# Shaping a nanobody against a BrnT family toxin

The target, a bacterial BrnT family toxin: MELVFEWDPEKERENIEKHGVDFEAAERIFFDYCRMERYDDDSSEDEDRWQTMGEFDDVLFVVFTERGNAIRIISARIAEPFERRIYYGNSETHGWQRVNP

The starting nanobody: QVQLQESGGGLVQPGGSLRLSCTASESLAGIVYMGWYRQISGKERELVARIRITKGTADYSDSVKGRFTITRDNTKNTVYLQMNSLKRGDTAVYYCNAVRKLRRGDLDIWGQGTQVTVSS

Structure prediction before any mutation:
């Protein structure tokens, strides 16, 4: 597997303070076969940002961007109940798509 | 999977107004742009107006600036095109378009079109 991850340690510290989730946990969801993703138009400015949901202990909601061959993690949190229902659901809704259909 | 339904077309006199609606079959989450293209008989389909769904910013072709206004209602999964000061040259089939951005590339979704006829 050739996935490379990066992040700003200060952003990770802020994320832990706000959400209780570190970026090492966030990186683990990228290996969830059932992971989903969609474009994050609201957060996209100069570079494209993406939202993804995957399971590592709980379902996590992670925002990331691509930097060359690396996945740059921007934020991570536990998915809200509605989002968990989408993750466990049988169909792709609300713009979400399975990475491995 | 997202399907687009247009409505509001019809026959109108020059100087008149029409309002087109386009409703998506599901939430607009994941849709970057929605908007309208038109195909004037004998010509290629051209952009009329589009709106960025999350930001609300709009782009217009030069031929419609100042006369047409695109707006959105994300709670109804709908965009509207208010067409004022219509001219005979605006006669066309108007197609709703939505753009979903995927990591593998953009996906264009099209409605079936609605006829607008401006006739004296």
């Amino acid at each position: 597997m050739e996935l490379v991850f990066e992040w700003d340690p200060e952003k990770e510290r802020e994320n832990i303070e706000k959400h209780g989730v570190d970026f090492e946990a966030a990186e683990r969801i990228f290996f969830d076969y059932c992971r989903m993703e969609r474009y994050d138009d609201d957060s996209s400015e100069d570079e494209d940002r993406w939202q993804t949901m995957g399971e590592f202990d709980d379902v996590l909601f992670v925002v990331f961007t691509e930097r060359g061959n690396a996945i740059r993690i921007i934020s991570a949190r536990i998915a809200e109940p509605f989002e968990r229902r989408i993750y466990y659901g049988n169909s792709e809704t609300h713009g979400w798509q399975r990475v491995n259909p | 999977q997202v399907q687009l339904q247009e409505s509001g077309g019809g026959l109108v006199q020059p100087g008149g107004s029409l309002r087109l609606s386009c409703t998506a079959s599901e939430s607009l989450a994941g849709i970057v742009y929605m908007g309208w293209y038109r195909q004037i008989s004998g010509k290629e389909r051209e952009l009329v107006a589009r709106i960025r769904i999350t930001k609300g910013t709009a782009d217009y072709s030069d031929s419609v600036k100042g006369r047409f206004t695109i707006t959105r209602d994300n709670t109804k999964n709908t965009v509207y095109l208010q067409m004022n000061s219509l001219k005979r040259g605006d006669t066309a089939v108007y197609y709703c378009n939505a753009v979903r951005k995927l990591r593998r590339g953009d996906l264009d979704i099209w409605g079936q079109g609605t006829q607008v006829t401006v006739s004296s």

Numbering runs sequentially along each chain, not by an antibody scheme. Every structure and binding effect here is predicted by computation, and none is measured at the bench.

The target site spans strand residues E37, R38, Y39, W50, F64 and E66, helical D41 and D42, and a loop stretch from E92 to Q97. At the start, the nanobody's CDR1 meets target H94, Y39 and D41; CDR2 meets D41, D42 and E45; and CDR3 meets E37, Y39, D48, W50, F64 and E66. Each variant makes swaps in the incumbent, the best nanobody so far, and they carry forward only if it becomes the new incumbent.

## 1. E26W

What does E26W do in CDR1? Predicted affinity is about unchanged, and the start remains the incumbent. The glutamate only grazes target E92, T93 and H94. The tryptophan cannot be placed reliably, so contacts offer no explanation.

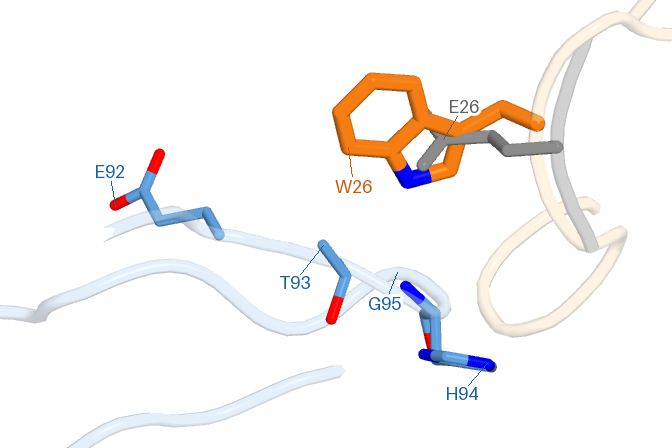
E26W laid onto the incumbent's pose near target E92 to G95, with the old side chain gray, the new one orange and target residues blue. Dashes in these pictures mark polar contacts in a single prediction; the text counts only contacts that most of the models share.

## 2. E26L+K101W

How does E26L+K101W fare, trading charges for hydrophobic groups? It is disfavored by the calculation. Binder E26 is peripheral, while K101 in CDR3 rests against target Y39 and D48. The variant's pose is uncertain, but removing a positive charge beside D48 may contribute.

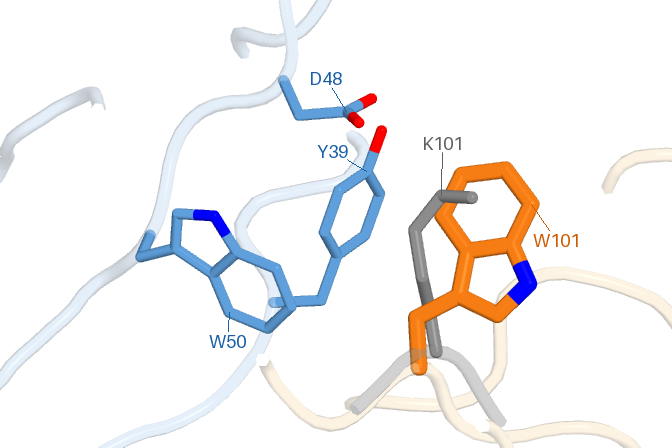
K101W with target Y39, D48 and W50.

## 3. R52E+R100F

What about replacing arginines, with R52E+R100F? Predicted affinity is lower. Binder R52 forms a salt bridge with target D41, whereas binder R100 just brushes target G95 and Q97. No dependable pose emerges; repulsion between the new glutamate and D41 is plausible, though neither swap is tested alone.

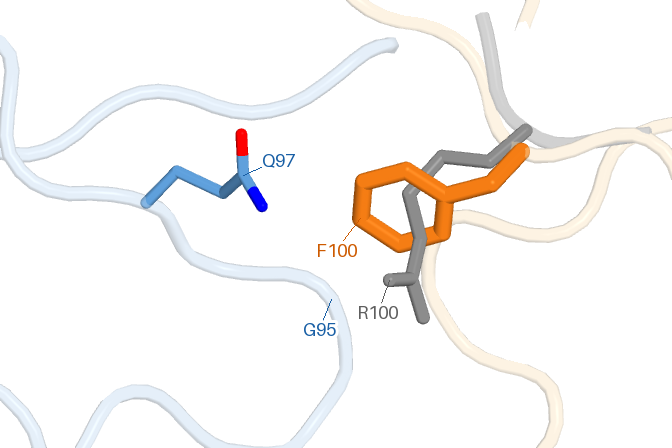
R100F laid onto the incumbent's pose, with target G95 and Q97.

## 4. S27N+L102R

Does S27N+L102R shift the balance? It is predicted to be harmless but no improvement, so the incumbent stays. Asparagine lies against target H94 as serine does, and arginine, like leucine, only skims target W50 and Q97. Similar contacts fit a similar result.

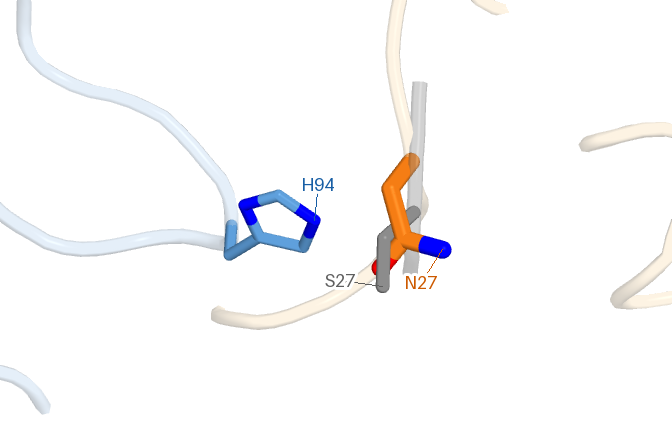
S27N with target H94.

## 5. E26Y+T54Y

What happens with the tyrosines of E26Y+T54Y? The pair is predicted to be harmful. Binder T54 hydrogen-bonds to target D41 and nestles against D41 and D42, while binder E26 has little contact to lose. A ring may be too large at 54, although the variant has no trustworthy pose.

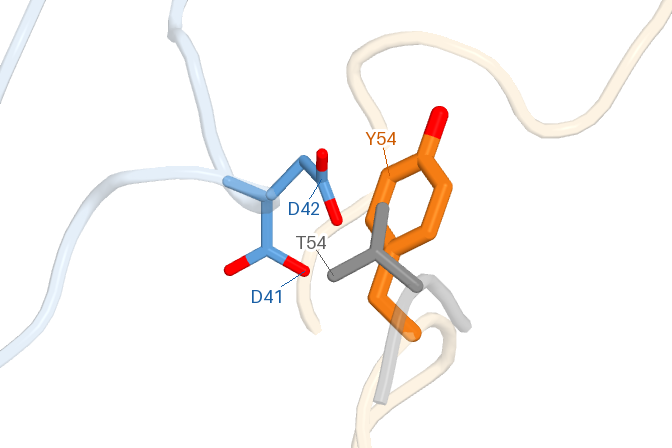
T54Y with target D41 and D42.

## 6. A29G+K101R

Where does A29G+K101R lead? Predicted affinity is higher, and this variant becomes the incumbent. Where lysine simply lies against target Y39 and D48, arginine adds a hydrogen bond to Y39 and a salt bridge with D48, as its broad guanidinium group allows. Glycine trades alanine's contact with target H94 for faint touches on R38, H94 and G95.

Elsewhere, binder K55 gains a hydrogen bond to the target D41 backbone, and binder L102 settles against target Q97. Credit belongs to the swaps jointly.

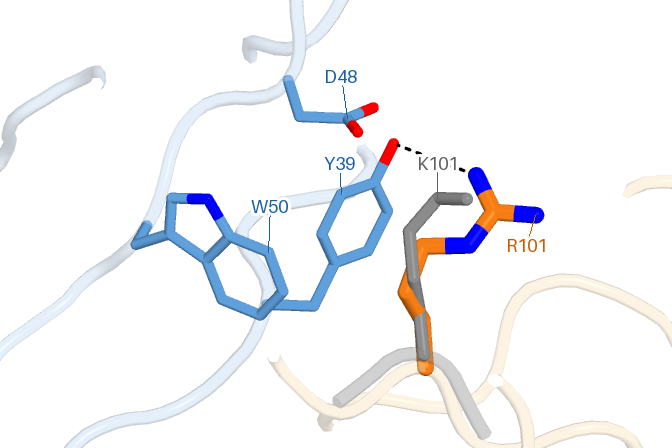
K101R with target Y39, D48 and W50.

## 7. E26W

How does E26W behave on this incumbent? Here it is disfavored by the calculation. The glutamate makes only glancing contact with target T93, H94 and G95, and the tryptophan's placement is unresolved, leaving the decline unexplained.

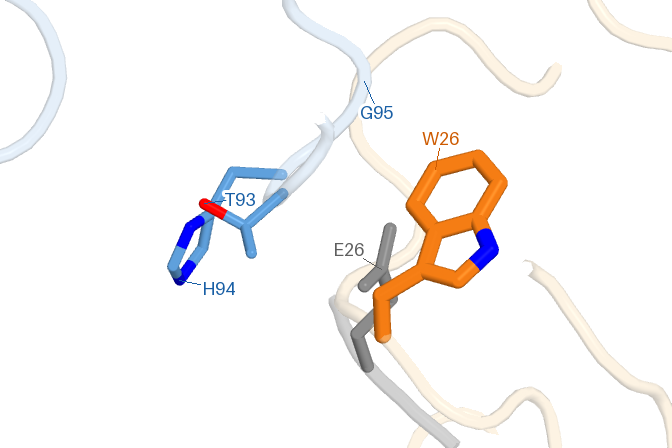
E26W with target T93, H94 and G95.

## 8. L102W

What does L102W bring to CDR3? The swap is predicted to be harmful. Leucine now sits against target Q97, and the bulkier indole may not fit there, though there is no reliable pose to confirm it.

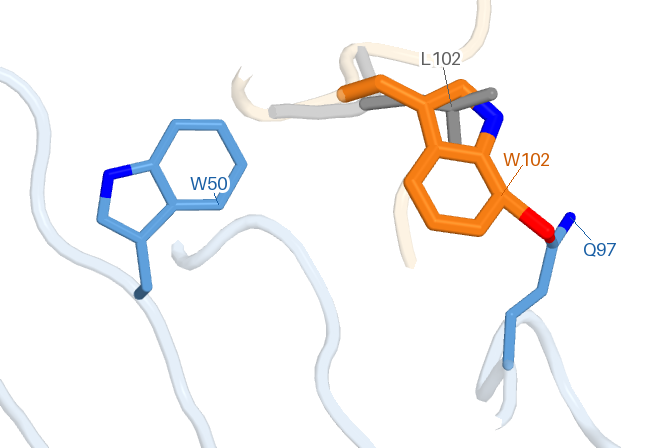
L102W with target W50 and Q97.

## 9. V32F+R101G

What if one side chain grows and another vanishes, in V32F+R101G? Predicted affinity is far lower. Binder V32 and R101 both lean on target Y39, with R101 also bonding to Y39 and target D48. The new pose is uncertain, but glycine cannot supply those bonds, and phenylalanine may crowd the tyrosine.

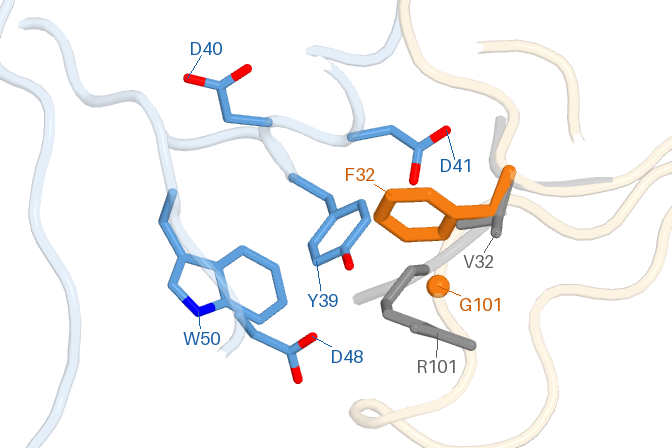
V32F+R101G laid onto the incumbent's pose, with target Y39, D41, D48 and W50.

## 10. R52Q+T54I

How does CDR2 take R52Q+T54I? The calculation strongly disfavors it. Both original residues engage target D41, by salt bridge and hydrogen bond respectively. No convincing pose results, but glutamine lacks the charge and isoleucine the hydroxyl, so the aspartate probably loses polar partners.

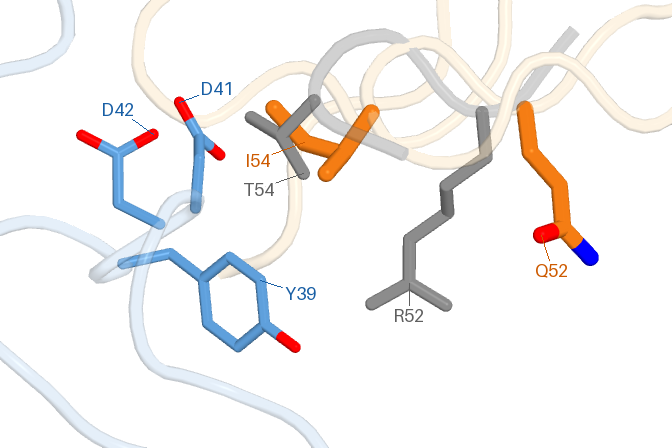
R52Q+T54I with target Y39, D41 and D42.

## 11. T54S+R100Q

And what of T54S+R100Q? It is favored by the calculation and becomes the incumbent. Serine keeps threonine's hydrogen bond to target D41 and its contact with D41 and D42, suggesting the methyl group is dispensable. Glutamine hydrogen-bonds to the backbone of target G95, which arginine hardly reaches.

Binder E26 also settles against target T93 and H94, and binder V32 against target D41, while binder R101 loses its salt bridge with target D48. Either swap, or both, could drive the gain.

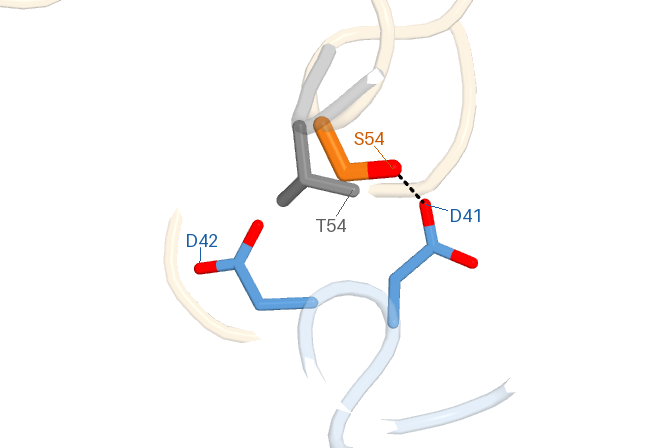
T54S with target D41 and D42.

## 12. E26Y+V32N

What comes of E26Y+V32N? Predicted affinity is much lower. Tyrosine lies against target E92, giving up glutamate's contact with target T93 and H94 and its hydrogen bond to the H94 backbone. Binder S27 loses its hydrogen bond to H94 too.

Asparagine keeps valine's contact with target Y39 and hydrogen-bonds to target D41, and binder R101 regains its bridge to target D48. The losses around H94 may outweigh these gains.

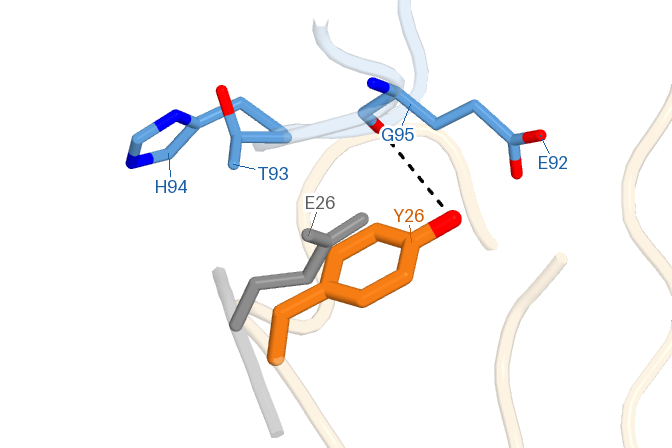
E26Y with target E92, T93, H94 and G95.

## 13. G30H

What does adding a side chain through G30H do? It is predicted to be very harmful. Glycine scarcely meets target R38 and Y39, whereas histidine hydrogen-bonds to R38 and presses against R38, H94 and G95. However, binder E26 loses its packing against target H94, and binder S27 its hydrogen bond there. The new contacts seem to displace more valuable ones.

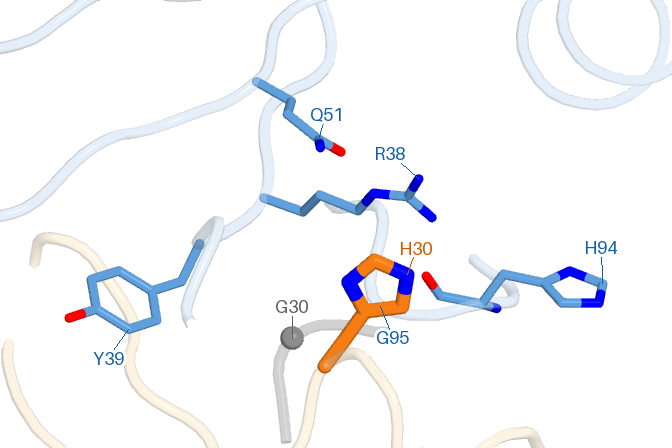
G30H with target R38, Y39, Q51, H94 and G95.

## 14. S27Y+L102I

How does S27Y+L102I compare? The calculation disfavors it. Isoleucine preserves leucine's contact with target Q97. Tyrosine lies against target H94 without serine's hydrogen bond, and binder E26 loses its packing there, so a disturbed CDR1 is the likelier cause.

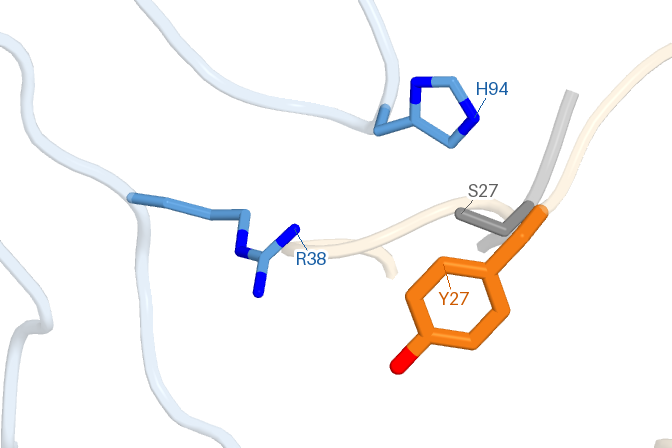
S27Y with target R38 and H94.

## 15. S54D+R103A

What follows from S54D+R103A? Predicted affinity is far lower. Binder R103 forms salt bridges with target E37 and E66 and lies against W50 and F64, roles alanine cannot fill. Aspartate replaces a hydroxyl bonded to target D41 with a like charge. Either could be costly, and the pose is unresolved.

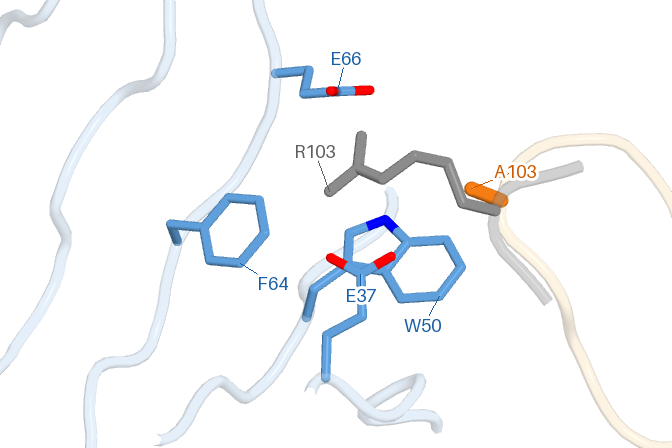
R103A laid onto the incumbent's pose, with target E37, W50, F64 and E66.

## 16. E26W

What does E26W do with T54S+R100Q in place? It is strongly favored by the calculation and becomes the incumbent. Tryptophan keeps glutamate's contact with target T93 and H94, although the hydrogen bond to the H94 backbone goes, as does binder K55's salt bridge with target E45.

This swap is neutral in variant 1 and disfavored in variant 7, where position 26 starts at the fringe of the loop. Perhaps the broad indole pays off only once that position is already seated there.

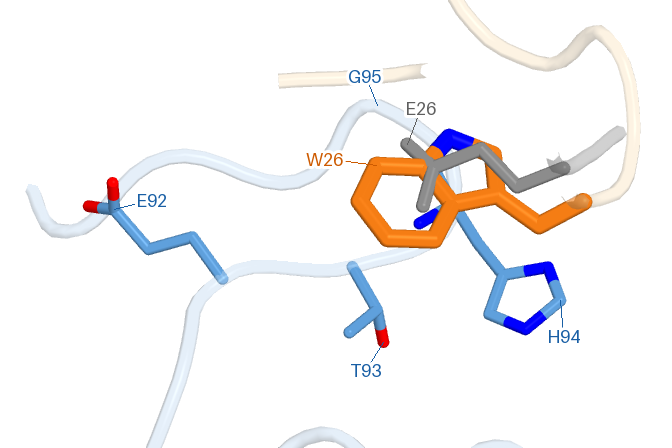
E26W with target E92, T93, H94 and G95.

## 17. G29R+R101F

Which way does G29R+R101F go? It is predicted to be very harmful. Arginine replaces a lightly touching glycine and puts positive charge beside target R38, while binder S27 loses its hydrogen bonds to target H94. Phenylalanine retains R101's contact with target Y39, and binder K55 gains a hydrogen bond to the target D41 backbone. Repulsion and a loosened CDR1 may explain the drop, but R101F could contribute.

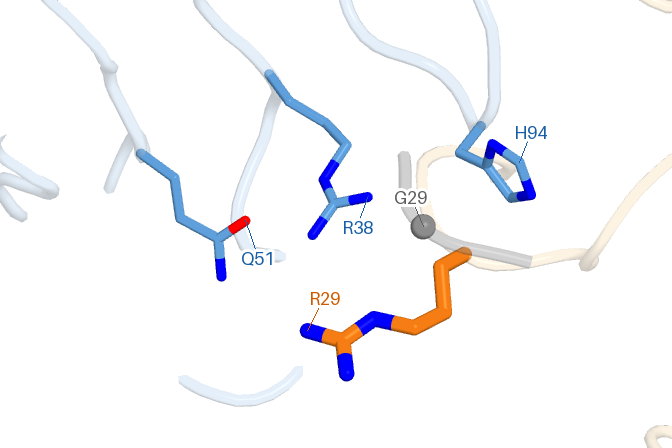
G29R with target R38, Q51 and H94.

## What this target wants from a binder

The best design is variant 16, carrying E26W+A29G+T54S+R100Q+K101R, with predicted affinity far higher than the start's.

Its sequence: QVQLQESGGGLVQPGGSLRLSCTASWSLGGIVYMGWYRQISGKERELVARIRISKGTADYSDSVKGRFTITRDNTKNTVYLQMNSLKRGDTAVYYCNAVQRLRRGDLDIWGQGTQVTVSS

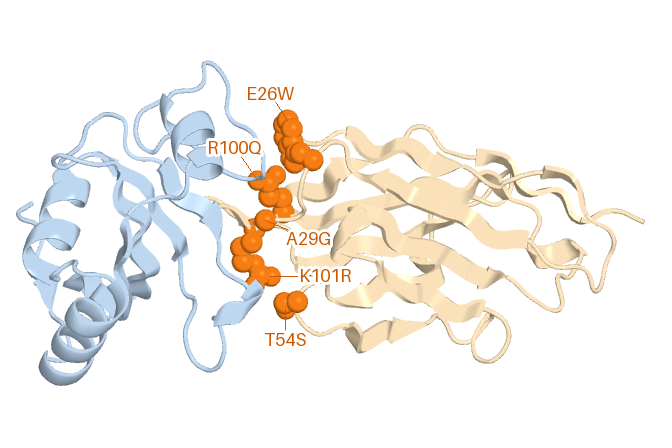
The whole final complex, target pale blue and binder pale orange, with side chains that differ from the start as orange spheres.

Along the target's T93 to Q97 loop, the predictions favor binder tryptophan at 26, provided S54 and Q100 are present, and a small hydrogen-bonding residue at 27. The favored design also has glycines at 29 and 30, glutamine at 100 reaching the loop's backbone, and a moderate aliphatic group at 102.

Against the target's acids, they favor positive charge and hydrogen-bond donors: binder R52 and a small hydroxyl at 54 for target D41, and binder R103 for target E37 and E66. Binder V32 and R101 cover target Y39. Most of these preferences rest on paired swaps, so individual contributions remain uncertain.

The predictions argue against like charges near target D41 or R38, bulky side chains at binder positions 30, 54 and 102, and new contacts that cost binder S27 its hydrogen bonding to target H94.